# Mutating a minibinder against a Bacillaceae metal-dependent transcriptional regulator

The starting design was a 77-residue helical minibinder, modelled against a metal-dependent transcriptional regulator from Bacillaceae, or possibly one domain of it.

Target: MLTSVMKQYMKHIYLLADPTDQVIPLQVANALGVYPSAVSRMTRKLADYGLIKYEHYRNLRLTKEGKQLGQTLVKHH

Starting design: SERDELARKARELKRKAERVARRARRSGDRDLLEVAEEIEEYADGVADNARRMSRREYRNARELVDAYIAELDRILA

Co-folded model of the target and the binder:
Amino acid sequence: MLTSVMKQYMKHIYLLADPTDQVIPLQVANALGVYPSAVSRMTRKLADYGLIKYEHYRNLRLTKEGKQLGQTLVKHH
Amino acid sequence: SERDELARKARELKRKAERVARRARRSGDRDLLEVAEEIEEYADGVADNARRMSRREYRNARELVDAYIAELDRILA
């Protein structure tokens, strides 16, 4: 079940993603005004839901499902 | 070299994370312990791979390592 905070993260991740669907954790931290450790803990949960996946060195990539959700959240705020 | 400097900073980060982990164990702070252990694992990966990571991975790791160090320094202060 997706919480309100998880949806907030996915919305920002979707908006920050580059054309290859990659997202930098520090960009997420800066956009949300949280410490990098908070991003790490939340992105672990999001990965467990199949919405993102980790690449080398904590870089993030949107999954197909994560991209679809992010697009929906942006359109229907 | 810039890669050797990143490896040195990553090892510094690991040492700080180990200090935070020890404090967390003494105080029974499980959330802080998890944060410290995640940062230790990240720092090991960066230190071991600084020379062979891609240019993009290097730039991202450089920034995240610095941000983690700042976060842990605040905790250790």

The binder met the target with its second and third helices. On helix 2, Asp31 and Glu38 formed salt bridges with target Arg41 and Arg44, respectively, and Val35 lay against target Ser37. Binder Tyr42, Asn49, Met53 and Glu57 gathered around target Tyr57. On helix 3, Ala67 touched target Leu26, Tyr68 touched target Pro36, and Glu71 and Arg74 hydrogen-bonded to target Ser37 and Tyr35, respectively.

All structures and outcomes here came from computation, not from an assay. Each mutant was made from the working design, the best so far, and compared with it.

## Arg56 to Lys, Glu57 to Ile

Mutating Arg56 to Lys and Glu57 to Ile produced much weaker predicted binding. On helix 3, Arg56 had hydrogen-bonded to target Gln22, and Glu57 had rested against target Tyr57. The mutant could not be placed reliably on the target, so the cause stayed unclear.

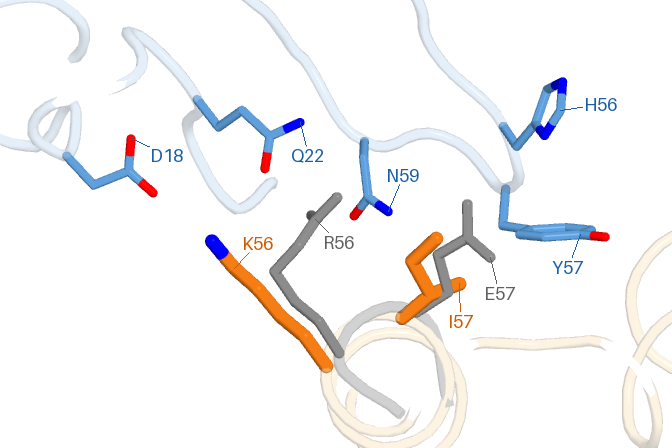
Arg56 to Lys and Glu57 to Ile, overlaid on the earlier pose near target Gln22 and Tyr57, with old side chains gray, new ones orange and target residues blue. The close-ups each come from a single predicted structure, whose polar contacts are dashed; the discussion ignores those that don't recur across predictions.

## Gly45 to Ile, Arg56 to Ser

With Gly45 to Ile and Arg56 to Ser, the modelled interaction was greatly reinforced. Gly45, on helix 2, had only grazed target Tyr57, whereas isoleucine packed against both that ring and target Arg58. Ser56 gave up the bond to target Gln22 and Tyr42 left target Tyr57, but binder Glu34 and Glu41 gained salt bridges to target Arg41 and Arg58, respectively. Filling the space beside glycine with a hydrophobic side chain was the likeliest benefit, though it was not tested alone. This became the working design.

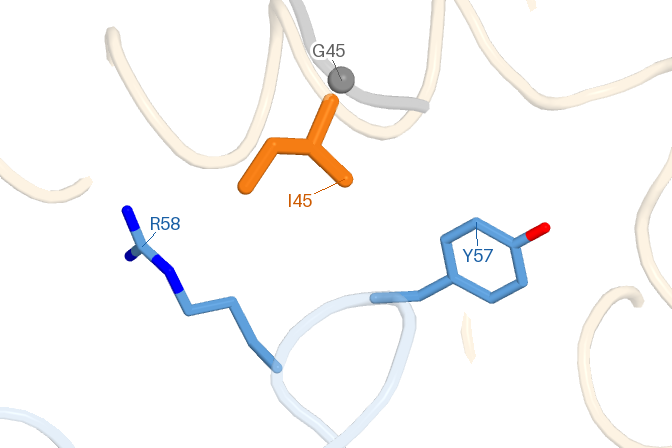
Gly45 to Ile beside target Tyr57 and Arg58.

## Val35 to His, Asn49 to Val

Val35 to His with Asn49 to Val sharply weakened predicted affinity, leaving no dependable model of the complex. On helix 2, Val35 had packed against target Ser37 and Asn49 against target Tyr57. A polar ring may have fitted poorly at the first site, or a branched side chain at the second.

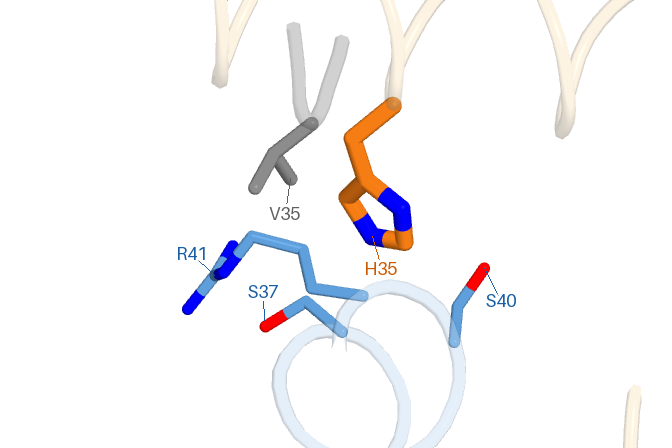
Val35 to His near target Ser37, Ser40 and Arg41.

## Glu34 to Asp, Glu38 to Phe, Glu57 to Arg

In predicted binding, Glu34 to Asp, Glu38 to Phe and Glu57 to Arg together were a long step backward. Glu34 had paired with target Arg41, Glu38 with target Ser40 and Arg44, and Glu57 had touched target Tyr57. No trustworthy pose emerged. Losing negative charge opposite an arginine-rich surface may have contributed.

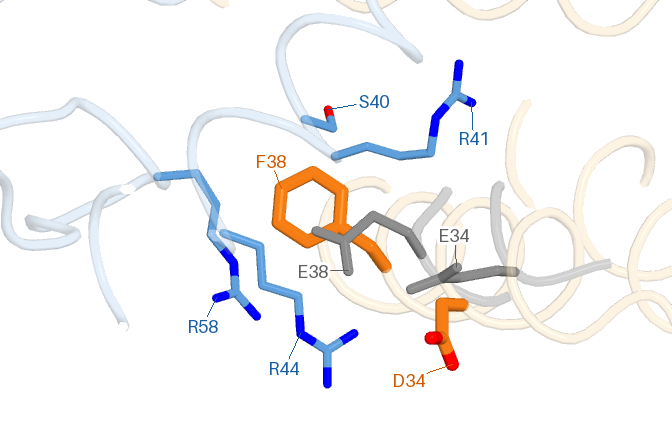
Glu34 to Asp and Glu38 to Phe near target Ser40, Arg41, Arg44 and Arg58.

## Glu41 to Arg, Glu71 to Ala

Glu41 to Arg plus Glu71 to Ala gave far weaker computed binding and an uncertain placement. The first put a positive charge where there had been a salt bridge to target Arg58. The second removed the carboxylate that had hydrogen-bonded to the backbone and side chain of target Ser37. Either could have caused the loss.

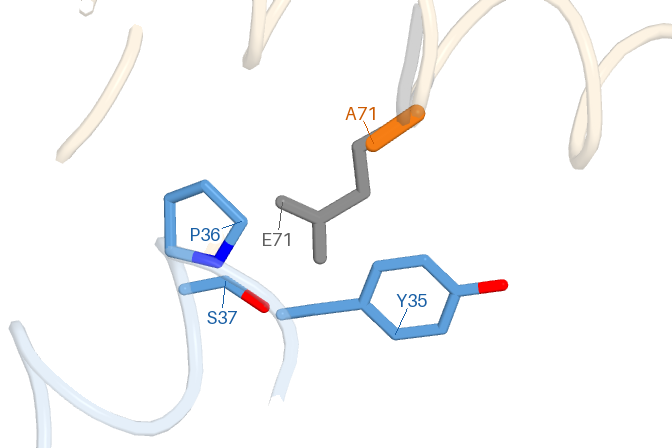
Glu71 to Ala, overlaid on the earlier pose near target Tyr35, Pro36 and Ser37.

## Arg3 to Pro, Ile69 to Phe

After Arg3 to Pro and Ile69 to Phe, the predicted interaction was stronger. Neither position, on helices 1 and 3, held a steady target contact before or after. Elsewhere, binder Glu34 packed against target Arg41, and Glu41 added a salt bridge to target Arg44. The effect was presumably indirect, and both mutations were carried forward.

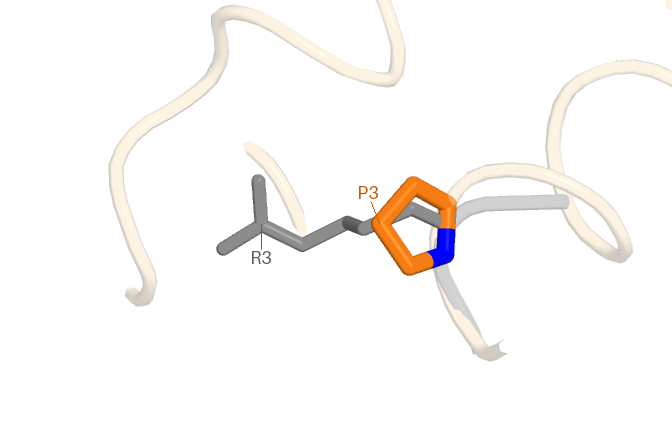
Arg3 to Pro, with no target residue close enough to draw.

## Ala67 to Pro, Glu71 to Ala

Ala67 to Pro with Glu71 to Ala severely lowered predicted affinity, and the mutant found no convincing position. Ala67 had sat lightly against target Leu26 and Pro36. Proline there could have distorted helix 3, while Ala71 again lacked the means to hydrogen-bond as the glutamate had with target Ser37.

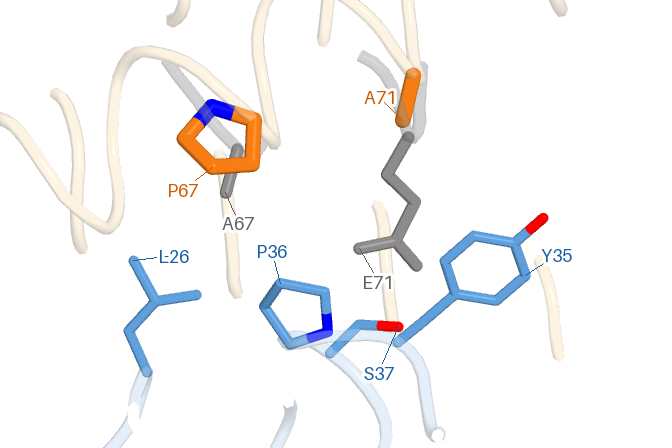
Ala67 to Pro and Glu71 to Ala, overlaid on the earlier pose near target Leu26, Tyr35, Pro36 and Ser37.

## Glu34 to Arg, Glu38 to Pro

Glu34 to Arg and Glu38 to Pro were neither a gain nor a loss in modelled binding. Arg34 traded the salt bridge with target Arg41 for a backbone hydrogen bond, bringing like charges close. Pro38 only brushed target Ser40 and Arg41, abandoning the salt bridges to target Arg44 and Arg58. Binder Asp31 and Val35 also lost contacts. The contacts did not explain this tolerance, and the mutant was not kept.

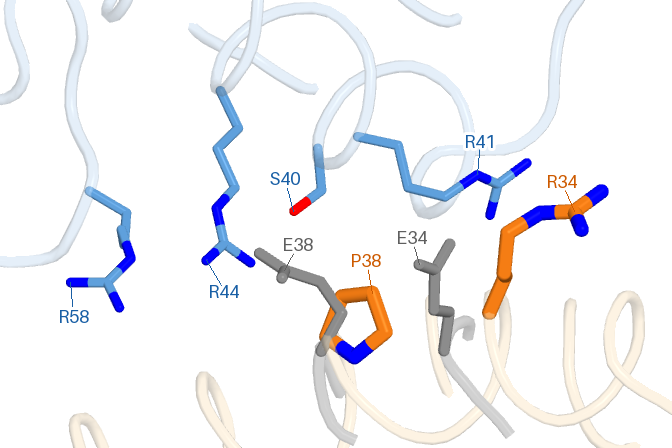
Glu34 to Arg and Glu38 to Pro near target Ser40, Arg41, Arg44 and Arg58.

## Glu38 to Trp, Glu41 to Gln

Glu38 to Trp and Glu41 to Gln yielded much weaker predicted binding. Trp38 spread across target Ser40, Arg44, Tyr54 and Arg58, and Gln41 hydrogen-bonded to target Arg58. Neither could keep the glutamates' salt bridges to target Arg44 and Arg58, although binder Glu34 now reached Arg44. Broader packing apparently could not replace charge pairing at this basic patch.

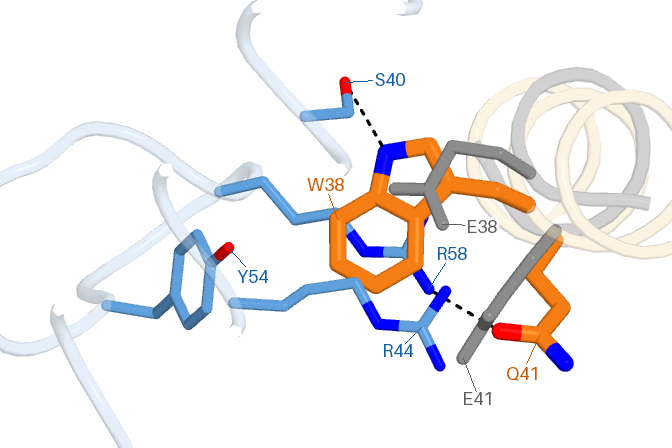
Glu38 to Trp and Glu41 to Gln near target Ser40, Arg44, Tyr54 and Arg58.

## Arg52 to Lys, Arg74 to Met

Arg52 to Lys and Arg74 to Met left the computed interaction essentially undisturbed. Position 52, on helix 2, skimmed target Tyr57 either way. Met74 lost the arginine's hydrogen bond and most of its packing with target Tyr35, suggesting that the bond was dispensable. The working design was unchanged.

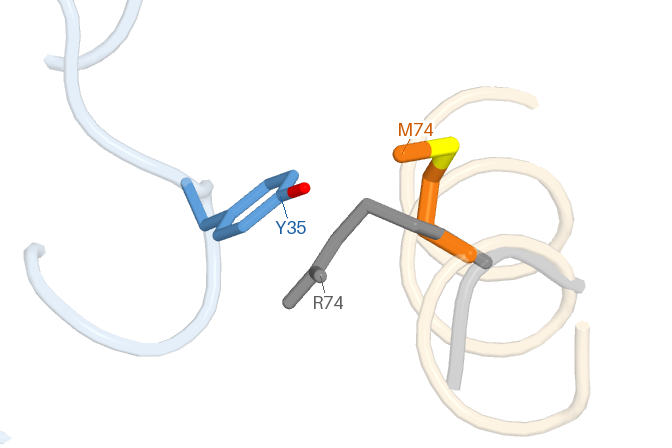
Arg74 to Met beside target Tyr35.

## Val35 to Ile, Glu63 to Asp, Arg74 to His

Together, Val35 to Ile, Glu63 to Asp and Arg74 to His improved predicted affinity. Ile35 kept the packing against target Ser37, and Asp63 on helix 3 remained marginal to target Leu26. His74 lay against target Tyr35 without the former hydrogen bond. The larger aliphatic group or the new ring may have fitted more snugly, but no new contact explained the gain. All three were adopted.

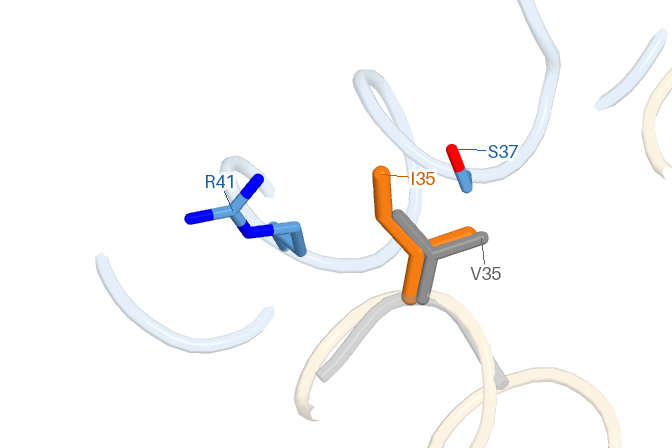
Val35 to Ile near target Ser37 and Arg41.

## Arg23 to Leu, Glu38 to His

For expected binding, Arg23 to Leu with Glu38 to His was a step backward. Position 23, on helix 1, stayed clear of the target. His38 packed against target Ser40 and hydrogen-bonded to target Arg44 and Arg58, replacing the glutamate's salt bridges. That exchange may have been costly here, though an indirect effect of Leu23 remained possible.

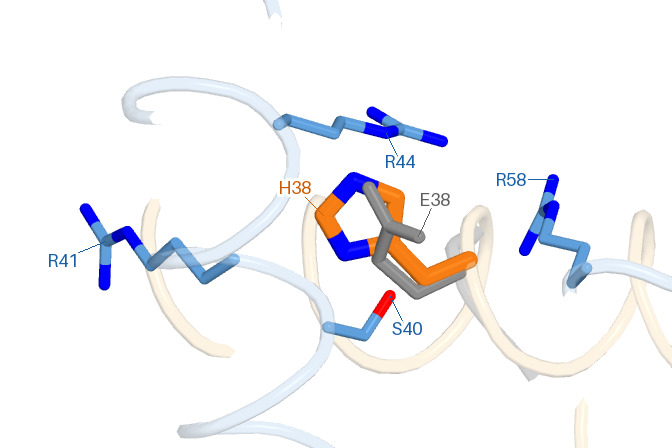
Glu38 to His near target Ser40, Arg41, Arg44 and Arg58.

## Glu38 to His, Tyr68 to Trp

Pairing Glu38 to His with Tyr68 to Trp produced far weaker modelled binding. His38 hydrogen-bonded to target Ser40 and Arg44, again without salt bridges. Trp68 kept the tyrosine's contact with target Pro36 but lost target Ser37. The larger ring may have been awkward against the start of that target helix.

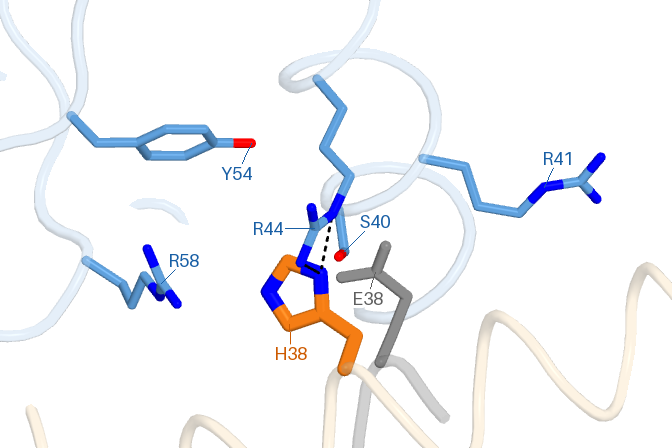
Glu38 to His near target Ser40, Arg44, Tyr54 and Arg58.

## Pro3 to Ala, Tyr68 to Trp

With Pro3 to Ala and Tyr68 to Trp, the predicted interaction was badly undermined. Position 3 remained off the interface. Trp68 touched both target Pro36 and Ser37, as tyrosine had, but binder Glu38 lost its packing on target Arg44 and Glu41 its salt bridge there. This second large loss with Trp68 cast suspicion on its bulk, although removing Pro3 may also have mattered.

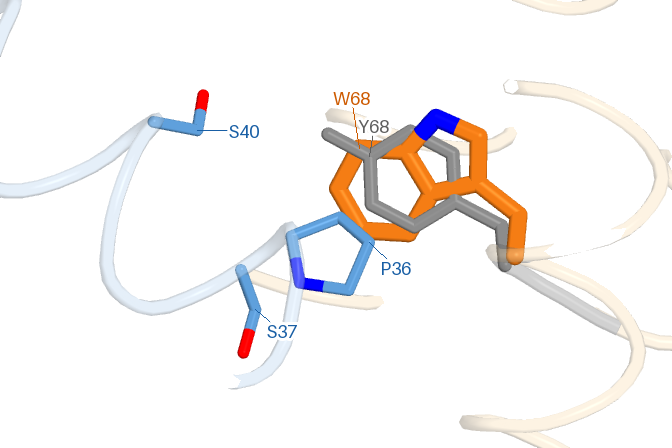
Tyr68 to Trp near target Pro36, Ser37 and Ser40.

## Glu38 to His, Ile39 to Ala

Glu38 to His with Ile39 to Ala raised predicted affinity. His38 gave up the salt bridges but kept a hydrogen bond to target Ser40 and packed against target Ser37, Ser40 and Arg41. Position 39 had no steady target contact in either form. Binder Ala67 and Glu71 gained packing on target Pro36, while Asp31 lost its salt bridge to target Arg41. Since His38 had fared poorly with other partners, the smaller neighbour perhaps let the helices settle differently. This became the working design.

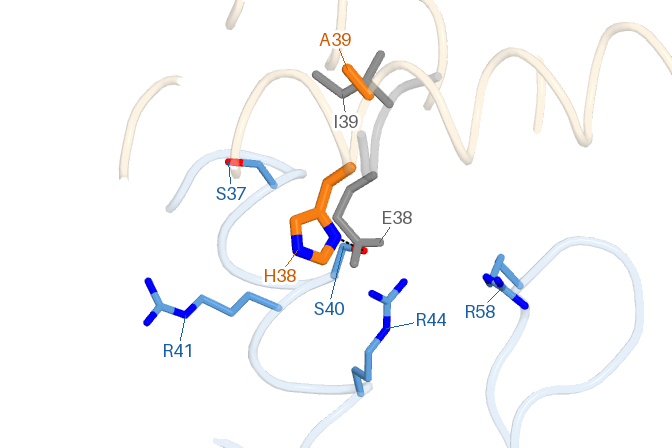
Glu38 to His and Ile39 to Ala near target Ser37, Ser40, Arg41, Arg44 and Arg58.

## Asp31 to Ser, Arg52 to Tyr, Leu64 to Phe

Asp31 to Ser, Arg52 to Tyr and Leu64 to Phe left computed binding about level and were not retained. Ser31 lost a faint contact with target Arg41, and Tyr52 stayed peripheral to target Tyr57. On helix 3, Phe64 added target Pro25 to the leucine's contacts with Leu26 and Pro36. Binder Tyr68 gained a hydrogen bond to target Ser40, but His38 lost its own and left target Ser37, so the changes may have cancelled.

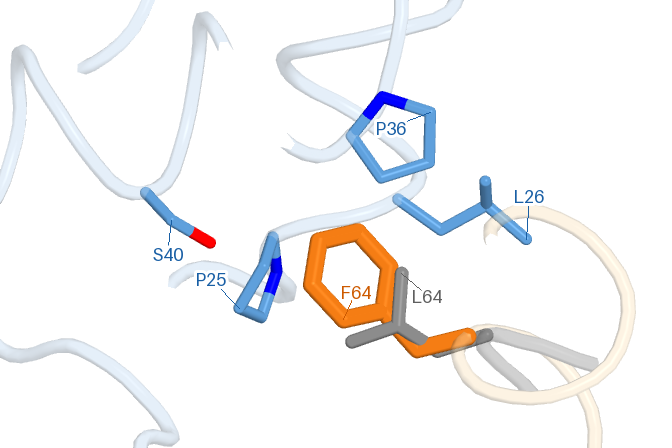
Leu64 to Phe near target Pro25, Leu26, Pro36 and Ser40.

## Arg52 to Gln, Glu57 to Tyr

Arg52 to Gln and Glu57 to Tyr made no clear difference to predicted binding. Gln52 hardly reached target Tyr57, like the arginine before it. The binder's new tyrosine kept the contact with target Tyr57 and added target His56 and Asn59, but the wider footprint brought no evident benefit. The working design stood.

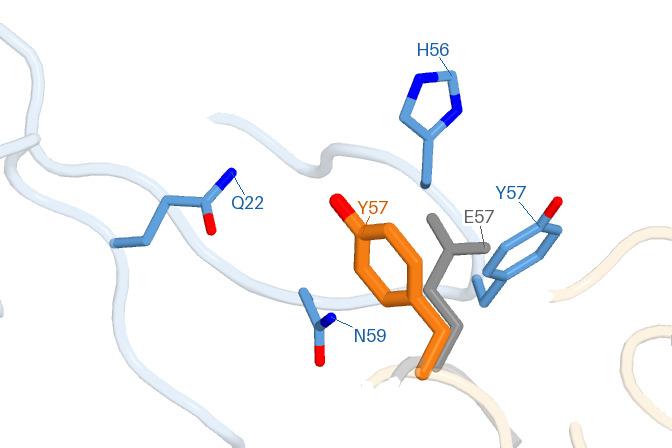
Binder Glu57 to Tyr near target His56, Tyr57 and Asn59.

## Ile35 to Asn, Glu71 to Ile

After Ile35 to Asn and Glu71 to Ile, the modelled interaction was much weaker. Asn35 hydrogen-bonded to target Ser37 and touched target Tyr35. Ile71 still packed against target Tyr35 and Pro36 but lost the hydrogen bonds to Ser37, and binder His38 came away from target Ser40 and Arg41. The asparagine apparently could not make up for the missing carboxylate.

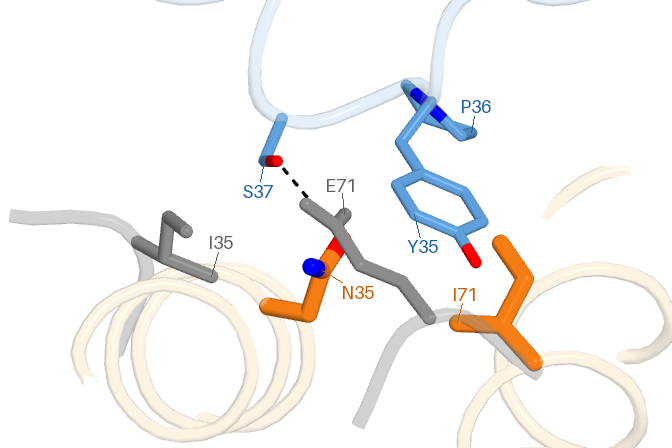
Ile35 to Asn and Glu71 to Ile near target Tyr35, Pro36 and Ser37.

## Asn49 to Asp, Glu71 to Met

Asn49 to Asp with Glu71 to Met greatly reduced expected affinity, and no reliable complex was obtained. Asp49 introduced a charge where asparagine had packed against target Tyr57. Methionine offered roughly glutamate's reach without its carboxylate, which probably again cost the hold on target Ser37.

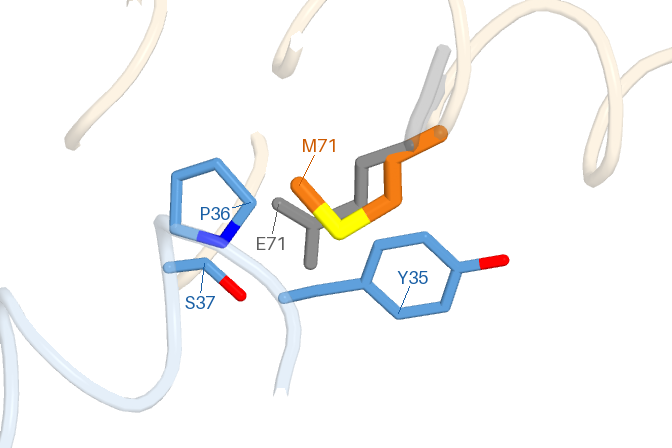
Glu71 to Met, overlaid on the earlier pose near target Tyr35, Pro36 and Ser37.

## The final design

The best design overall was the mutant that introduced His38 and Ala39, which also carried Pro3, Ile35, Ile45, Ser56, Asp63, Phe69 and His74. It had a confidently modelled interface and was predicted to bind far better than the start.

Final design: SEPDELARKARELKRKAERVARRARRSGDRDLLEIAEHAEEYADIVADNARRMSRSEYRNARDLVDAYFAELDHILA

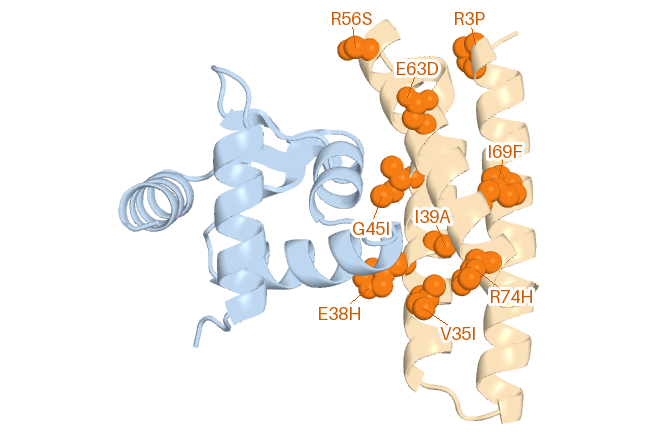
The final complex, with the target pale blue, the binder pale orange and side chains that differ from the start as orange spheres.

## What this target wants from a binder

Because mutations always came in groups, these preferences are inferences. The predictions favored Glu71, whose carboxylate hydrogen-bonded to target Ser37, and Glu41, which paired with target Arg44 and Arg58. Every mutant replacing either fared far worse. Glu34 also paired with target Arg41, but appeared less essential.

They favored hydrophobic packing from Ile45 against target Tyr57 and Arg58, with Asn49 retained nearby, and an aliphatic residue at position 35 against target Ser37. On helix 3, they favored Leu or Phe at position 64 against target Leu26 and Pro36, with Ala67 and Tyr68 beside Pro36. Position 38 depended on context, histidine coming out ahead only alongside Ala39. Positions 52 and 74 tolerated several side chains.

The predictions argued against removing the carboxylates at positions 41 and 71 and against tryptophan at 68. With less certainty, they disfavored Phe or Trp at 38, polar residues at 35, Val or Asp at 49, Ile or Arg at 57, and proline at 67.